The target was the cysteine-rich CPXCG protein from Verrucomicrobiota.

Target sequence: MFTTPVTCPSCFQEFEVPAPSFDEVPCDVDYDCEVCCRPLRIFFSEDDGEVIGTAYGLGESGPYG

Starting antibody Fv, with heavy (HC) and light (LC) chains each numbered sequentially: VH: EVQLVESGGGLVQPGGSLRLSCAASGYTFRYHAIHWVRQAPGKGLEWIGGIETSDGRTIFSPKFKGRFTISADTSKNTAYLQMNSLRAEDTAVYYCARNYSKDGLAYWGQGTLVTVSS VL: DIQMTQSPSSLSASVGDRVTITCRASSSDSNLTVHWYQQKPGKAPKLLIYSTDKLDSGVPSRFSGSRSGTDFTLTISSLQPEDFATYYCQQVYDGVTFGQGTKVEIK

Predicted structure:
Amino acid sequence: MFTTPVTCPSCFQEFEVPAPSFDEVPCDVDYDCEVCCRPLRIFFSEDDGEVIGTAYGLGESGPYG
Amino acid sequence: EVQLVESGGGLVQPGGSLRLSCAASGYTFRYHAIHWVRQAPGKGLEWIGGIETSDGRTIFSPKFKGRFTISADTSKNTAYLQMNSLRAEDTAVYYCARNYSKDGLAYWGQGTLVTVSS
Amino acid sequence: DIQMTQSPSSLSASVGDRVTITCRASSSDSNLTVHWYQQKPGKAPKLLIYSTDKLDSGVPSRFSGSRSGTDFTLTISSLQPEDFATYYCQQVYDGVTFGQGTKVEIK
């Protein structure tokens, strides 16, 4: 339905991912980069009334450590 | 329409510092990373690094780590390239650029020239 | 750190010729991906091909991209006068790295 862009921390390329509903944030999902195929963890949060996704490589700390 | 406009280039002496700006418009700034790329006169493209504008995380080509820093001010829709300890080999046109989904760097500014010379 | 060795450095060709430009990667990883850019004098680069073989919007079909092993290839099937430019590959698997460029001159 709705998507939000994220940037892969390894290849620094951007792709669109399905955005969770506002009720579901904050949350995270596992997701493979659509460009380099590396596994990622995407953290979704709310900012200024919109859902934002940030991607971290596996083994990286997310926004909460 | 998406626009990126670089500014802050000019003449600077070796050892000096300079801050370039990349003013973005036509899209939601915090959703898209900004890349910095340079090109010395008559030479090829060289990726410097980038910034994830939503959280301020940066990545650098190993060549530039230490002397250059990248930052962003989301209230101004602007990214910055801070260059310190400049050398003659840093003379180049400096571009900022943005992805369009997985289409690589589809949006580029016009570039700003930095000349490092006594 | 992935190196991209682009060849040739320059070439001259006639209108209508088939032109091939190659970037060789220092890694054989099957997930390695390359974008291709065209740059005309005094202008910012323009994206031509993304994800190794996909044409960007508005790019003529005479341009194509492919991969064989560690070699990534940009092909212009029938060179046109407006194709005079410098071409760059960009790997986007491990960080970002540009090739050195190939200048195409039309004779």

All structures and binding effects here were computed rather than measured.

## Design 1

HC I51L and N99D were made in the starting Fv, the current lead. Ile51 had grazed target Phe12, while Asn99 had hydrogen-bonded to target Gln13 and rested against Glu14. With these substitutions, the predicted complex was much weaker. No reliable pose emerged, but an aspartate beside Glu14 may have been repelled.

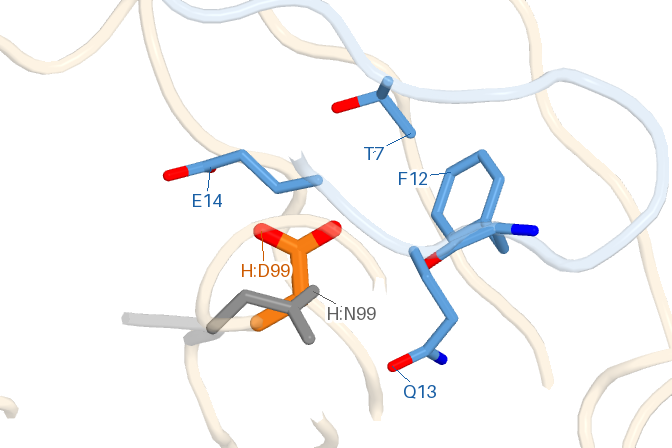
HC N99D overlaid on the earlier pose near target Gln13 and Glu14, with the old side chain gray, the new orange and the target blue. In every panel, a dashed line is a polar contact in that particular model; the description keeps to bonds found in a majority of the models.

## Design 2

HC Y31K was paired with N99D. Tyr31 had lain against target Pro5, Glu50 and Ile52, hydrogen-bonding to Glu50. The pair was classed as reducing predicted affinity. The pose was again uncertain, and the shared Asp99 was a plausible but unproven cause.

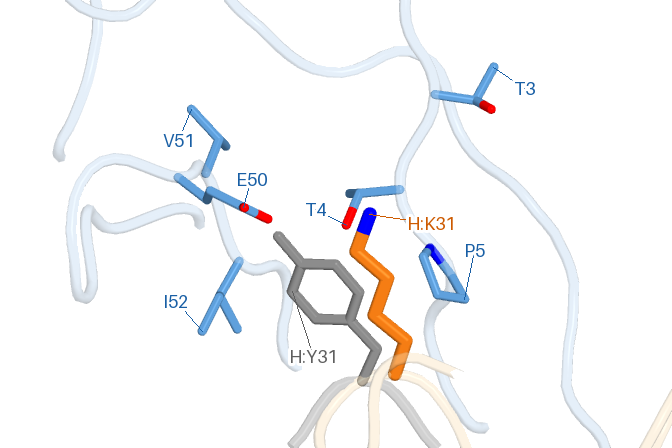
HC Y31K overlaid on the earlier pose near target Pro5, Glu50 and Ile52.

## Design 3

HC H32L and S101N changed two hydrogen-bonding partners of target Glu14. His32 had also touched target Pro5, and Ser101 had bonded through its backbone. Versus the current lead, this was probably the weaker binder. Leu32 merely touched Glu14, Asn101 bonded to the target Glu16 backbone instead, and HC Arg30 lost some contacts. New HC Asn99 contacts apparently did not compensate.

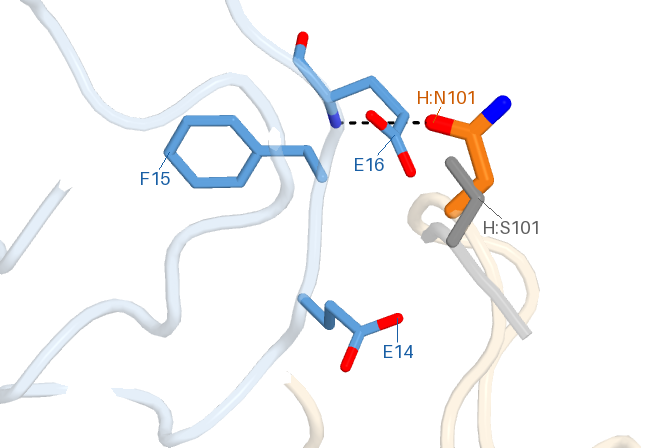
HC S101N with target Glu14, Phe15 and Glu16.

## Design 4

HC S101Y came with LC N31W, whose asparagine had rested against target Cys37. Predicted affinity worsened. No dependable pose was found, though either aromatic ring may have been too bulky.

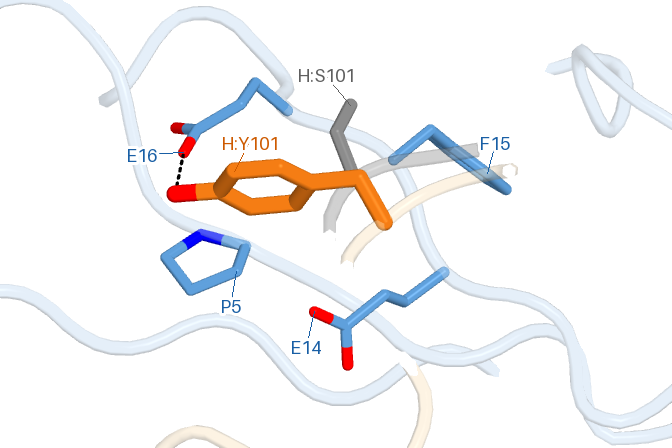
HC S101Y with target Glu14, Phe15 and Glu16.

## Design 5

HC G50S and S101K enlarged a glycine skimming target Phe12 and the serine bonded to target Glu14. They presumably made binding far inferior to the current lead's. The binder could not be placed reliably, leaving crowding as only a guess.

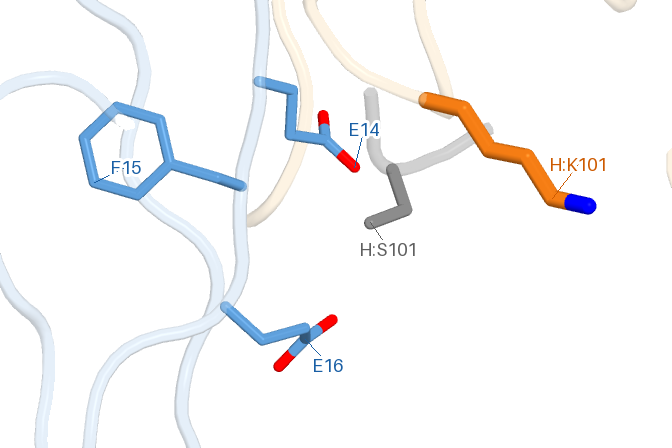
HC S101K overlaid on the earlier pose near target Glu14 and Glu16.

## Design 6

HC Y100F and S101R altered neighbours at target Glu14, which Tyr100 had only brushed. With these introduced, the modelled complex was much weaker. The pose was unresolved, but a positive charge at 101 seemed no sure benefit, even near glutamates.

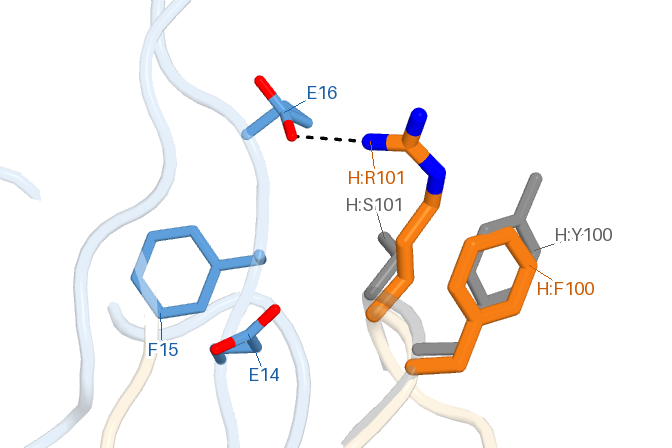
HC Y100F and S101R with target Glu14, Phe15 and Glu16.

## Design 7

HC A33N and G50M changed residues beside target Phe12; Ala33 had also touched target Thr7. The computed effect was strongly affinity-reducing. No trustworthy pose emerged, perhaps because the larger side chains filled space that Phe12 needed.

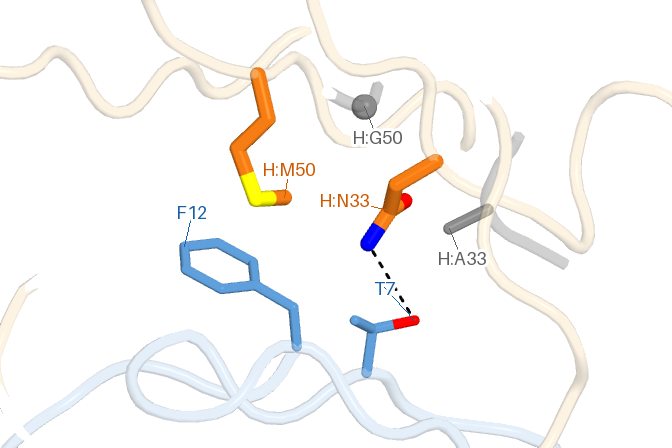
HC A33N and G50M with target Thr7 and Phe12.

## Design 8

HC A33I was combined with LC G95M, whose glycine had formed a backbone-to-backbone hydrogen bond with target Ser10. Against the current lead, this was probably a far weaker binder. Its placement was uncertain, and both sites may have lacked room for more bulk.

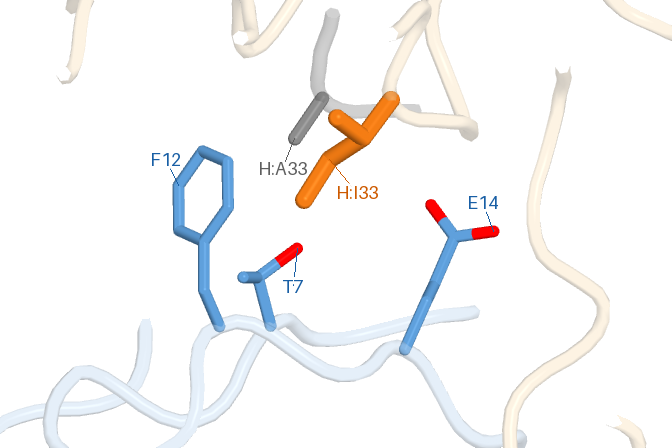
HC A33I with target Thr7, Phe12 and Glu14.

## Design 9

HC R30A was paired with Y31K. Arg30 had salt-bridged target Asp47, bonded to its backbone and touched Ile52, while Tyr31 had hydrogen-bonded to target Glu50. Predicted affinity improved greatly, and this became the current lead.

Ala30 made little contact. Lys31 still lay against target Pro5, Glu50 and Ile52 and now salt-bridged Glu50, which also gained a hydrogen bond from HC Thr28. Lysine's long hydrocarbon stem and charged tip probably suited this part greasy, part acidic patch, although neither substitution was tested alone.

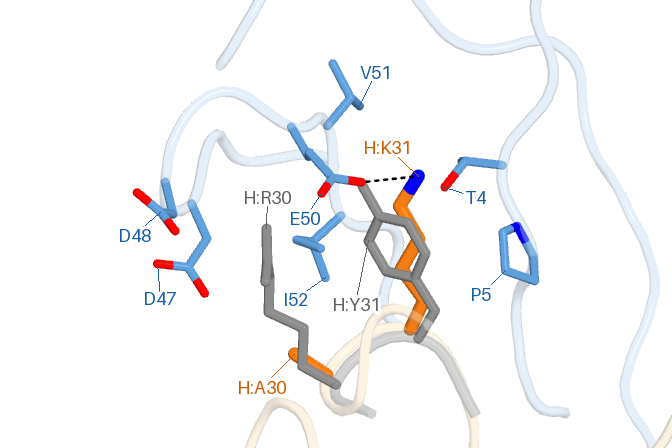
HC R30A and Y31K with target Pro5, Asp47, Glu50 and Ile52.

## Design 10

HC R57W and LC Y93M were made in the new lead. Arg57 had bonded to the target Ala55 backbone and leaned on Tyr56. Tyr93 had contacted target Cys36 and Arg38, bonding to the latter through its backbone. Binding was presumably far inferior to the current lead's. No reliable pose emerged; losing arginine's hydrogen bonding or tyrosine's broad ring could have been responsible.

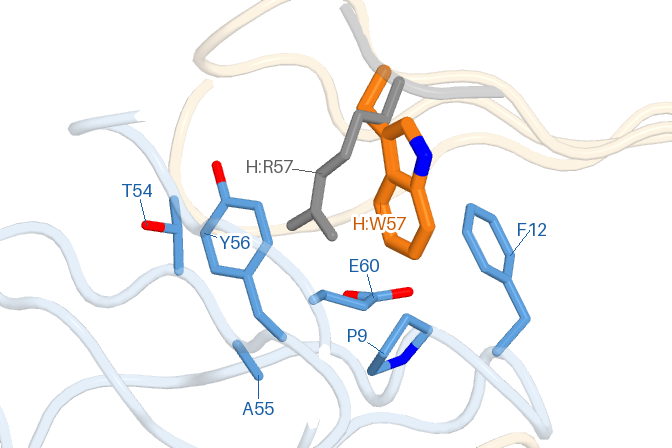
HC R57W overlaid on the earlier pose near target Ala55, Tyr56 and Glu60.

## Design 11

HC R57V and N99S shortened the residues bonded to target Ala55 and Gln13, respectively. With them, the predicted complex was much weaker. Val57, probably too short, made no lasting contact, and Ser99 bonded to target Glu14 instead. HC His35, LC Asn31 and LC Tyr93 also lost contacts, suggesting wider loosening.

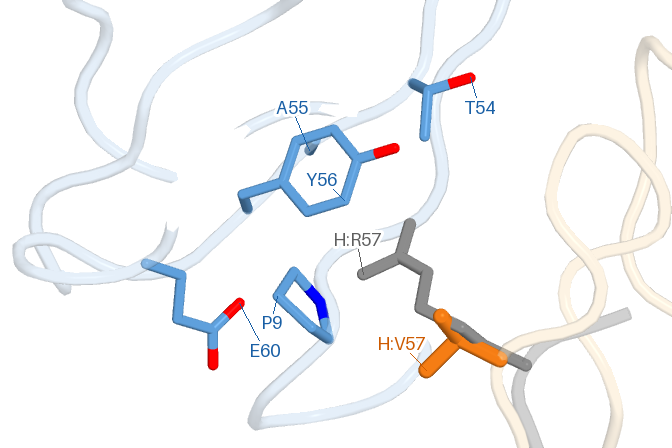
HC R57V with target Ala55, Tyr56 and Glu60.

## Design 12

HC A30R restored arginine where alanine had grazed target Asp47 and Ile52, and LC D29S changed a residue without lasting target contact. The pair was classed as enhancing predicted affinity and became the current lead.

Arg30 salt-bridged Asp47 again, HC Lys102 gained contact with target Phe15, and Ser29 stayed clear of the target. The restored bridge and the removal of a negative charge could each have helped against this acidic protein. In hindsight, Lys31 was the likelier source of design 9's gain.

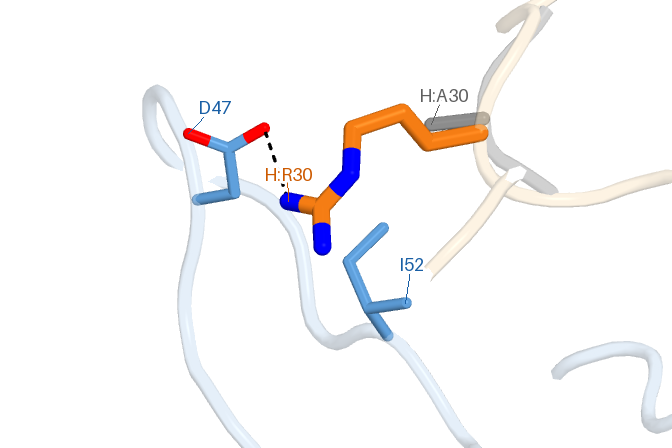
HC A30R with target Asp47 and Ile52.

## Design 13

HC I51M, at the fringe of target Phe12, accompanied K102F. Lys102 had paired backbones with target Glu14, touched Phe15 and Val35, and salt-bridged Glu34. Versus the current lead, this was probably a much weaker binder. It docked differently, with HC Phe102 against target Pro18, Ala19, Pro20, Val29 and Phe44. Losing the Glu34 bridge may have destabilized the original pose.

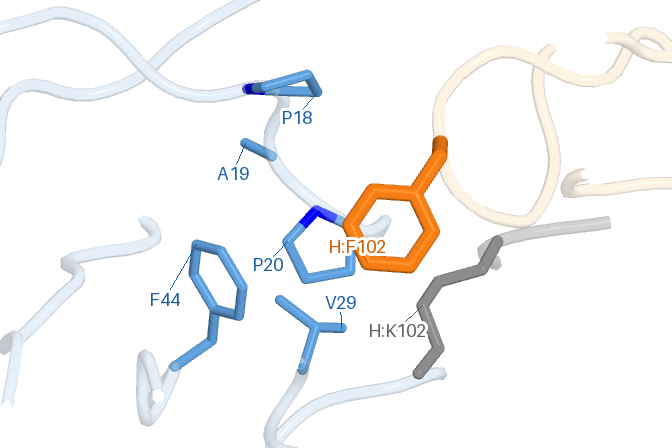
HC K102F near target Pro18, Pro20 and Phe44, with the old binder overlaid on the new pose.

## Design 14

HC G50P, beside target Phe12, was paired with S54R, whose serine had hydrogen-bonded to target Thr54. Computed affinity worsened. Pro50 pressed against Phe12, and Arg54 reached target Ile52, Thr54 and the Gly53 backbone. HC Ala33 lost Phe12, however, so proline may have disturbed that ring's seating.

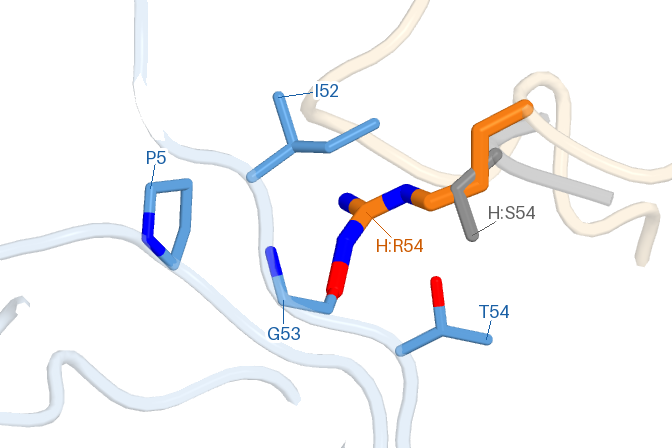
HC S54R with target Ile52, Gly53 and Thr54.

## Design 15

HC R30Y and K102R replaced the salt-bridge partners of target Asp47 and Glu34. They presumably left binding far inferior to the current lead's. The pose changed, with Tyr30 brushing target Phe22 and Arg102 bridging target Glu24. Keeping the charge at 102 was apparently insufficient, at least without Arg30.

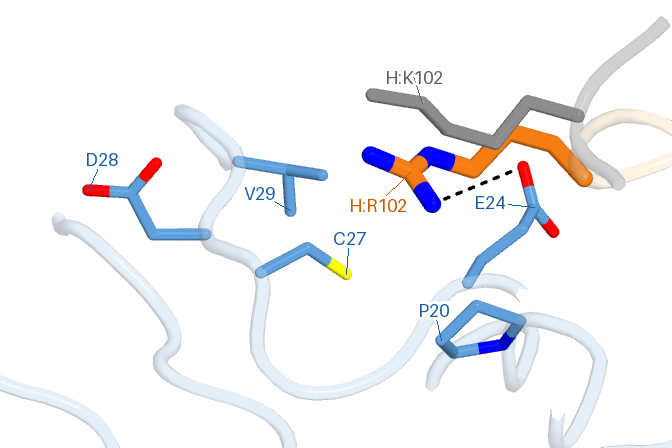
HC K102R near target Pro20 and Glu24, with the old binder overlaid on the new pose.

## Design 16

HC S54L removed the hydrogen bond to target Thr54, and LC V92S changed a valine resting against target Gln13. With both introduced, the predicted complex was about as tight, and the current lead was kept. Leu54 touched target Ile52 and Ser92 still met Gln13. Target Glu50 lost HC Thr28 but gained a bridge from HC Arg30, so the changes may have balanced.

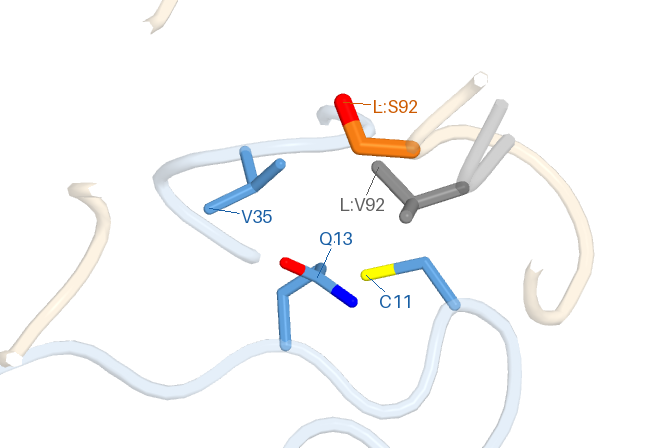
LC V92S with target Cys11, Gln13 and Val35.

## Design 17

HC S101K and LC N31S changed the residues at target Glu14 and Cys37. The computed effect was strongly affinity-reducing. Both interactions survived, Lys101 also touched target Glu16, and only HC Thr28's packing against target Glu50 was lost. The contacts did not explain so large a drop.

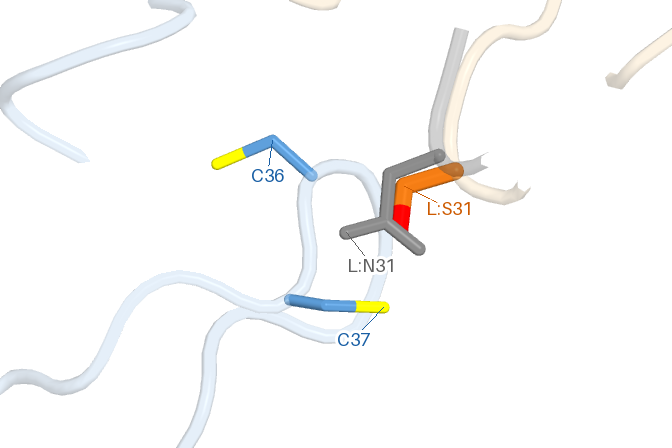
LC N31S with target Cys36 and Cys37.

## Design 18

HC D103R reversed the charge of a residue without lasting target contact, and LC V92A trimmed the valine at target Gln13. Versus the current lead, this was probably the stronger binder, and both substitutions were kept.

Arg103 stayed clear of the target and Ala92 still touched Gln13. HC Lys102 packed against target Glu34 instead of Val35, LC Gly95 regained its backbone bond to target Ser10, and HC Asn99 lost its bond to Gln13. Longer-range attraction to the acidic target or a closer fit at 92 may have contributed.

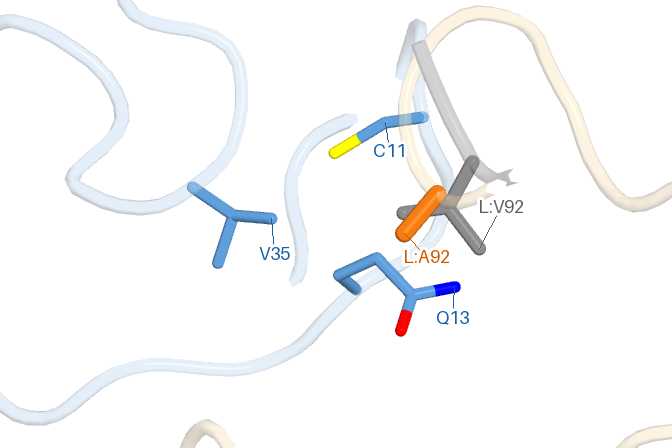
LC V92A with target Cys11, Gln13 and Val35.

## What the predictions favored

Design 18 was the best overall. It carried HC Y31K and D103R with LC D29S and V92A, and was predicted to bind far better than the start, in a well-defined pose.

Final sequence: VH: EVQLVESGGGLVQPGGSLRLSCAASGYTFRKHAIHWVRQAPGKGLEWIGGIETSDGRTIFSPKFKGRFTISADTSKNTAYLQMNSLRAEDTAVYYCARNYSKRGLAYWGQGTLVTVSS VL: DIQMTQSPSSLSASVGDRVTITCRASSSSSNLTVHWYQQKPGKAPKLLIYSTDKLDSGVPSRFSGSRSGTDFTLTISSLQPEDFATYYCQQAYDGVTFGQGTKVEIK

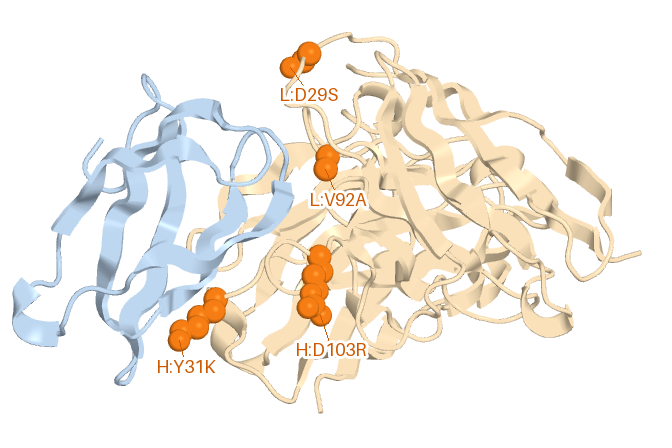
The final complex, with the target pale blue, the binder pale orange and the changed side chains as orange spheres.

The predictions favored positive side chains matched to the target's acids: HC Arg30 at Asp47, Lys31 at Glu50, Lys102 at Glu34, and Arg57 at Glu60 and the Ala55 backbone. Removing nearby binder aspartates also accompanied gains.

At the centre, they favored small HC Ala33 and Gly50 beside target Phe12, with HC His35 and Ile59 against it, and HC His32, Asn99 and Ser101 along target Glu14. LC His35 and a compact residue at LC 92 met target Gln13, while LC Gly95, Asn31 and Tyr93 held target Ser10 and Cys36 to Arg38.

Since substitutions came in pairs, individual blame remained uncertain. The changes to avoid appeared to be added bulk at HC 33, 50 or 101, even when positively charged, an acid at HC 99, and replacement of HC Arg57 or Lys102.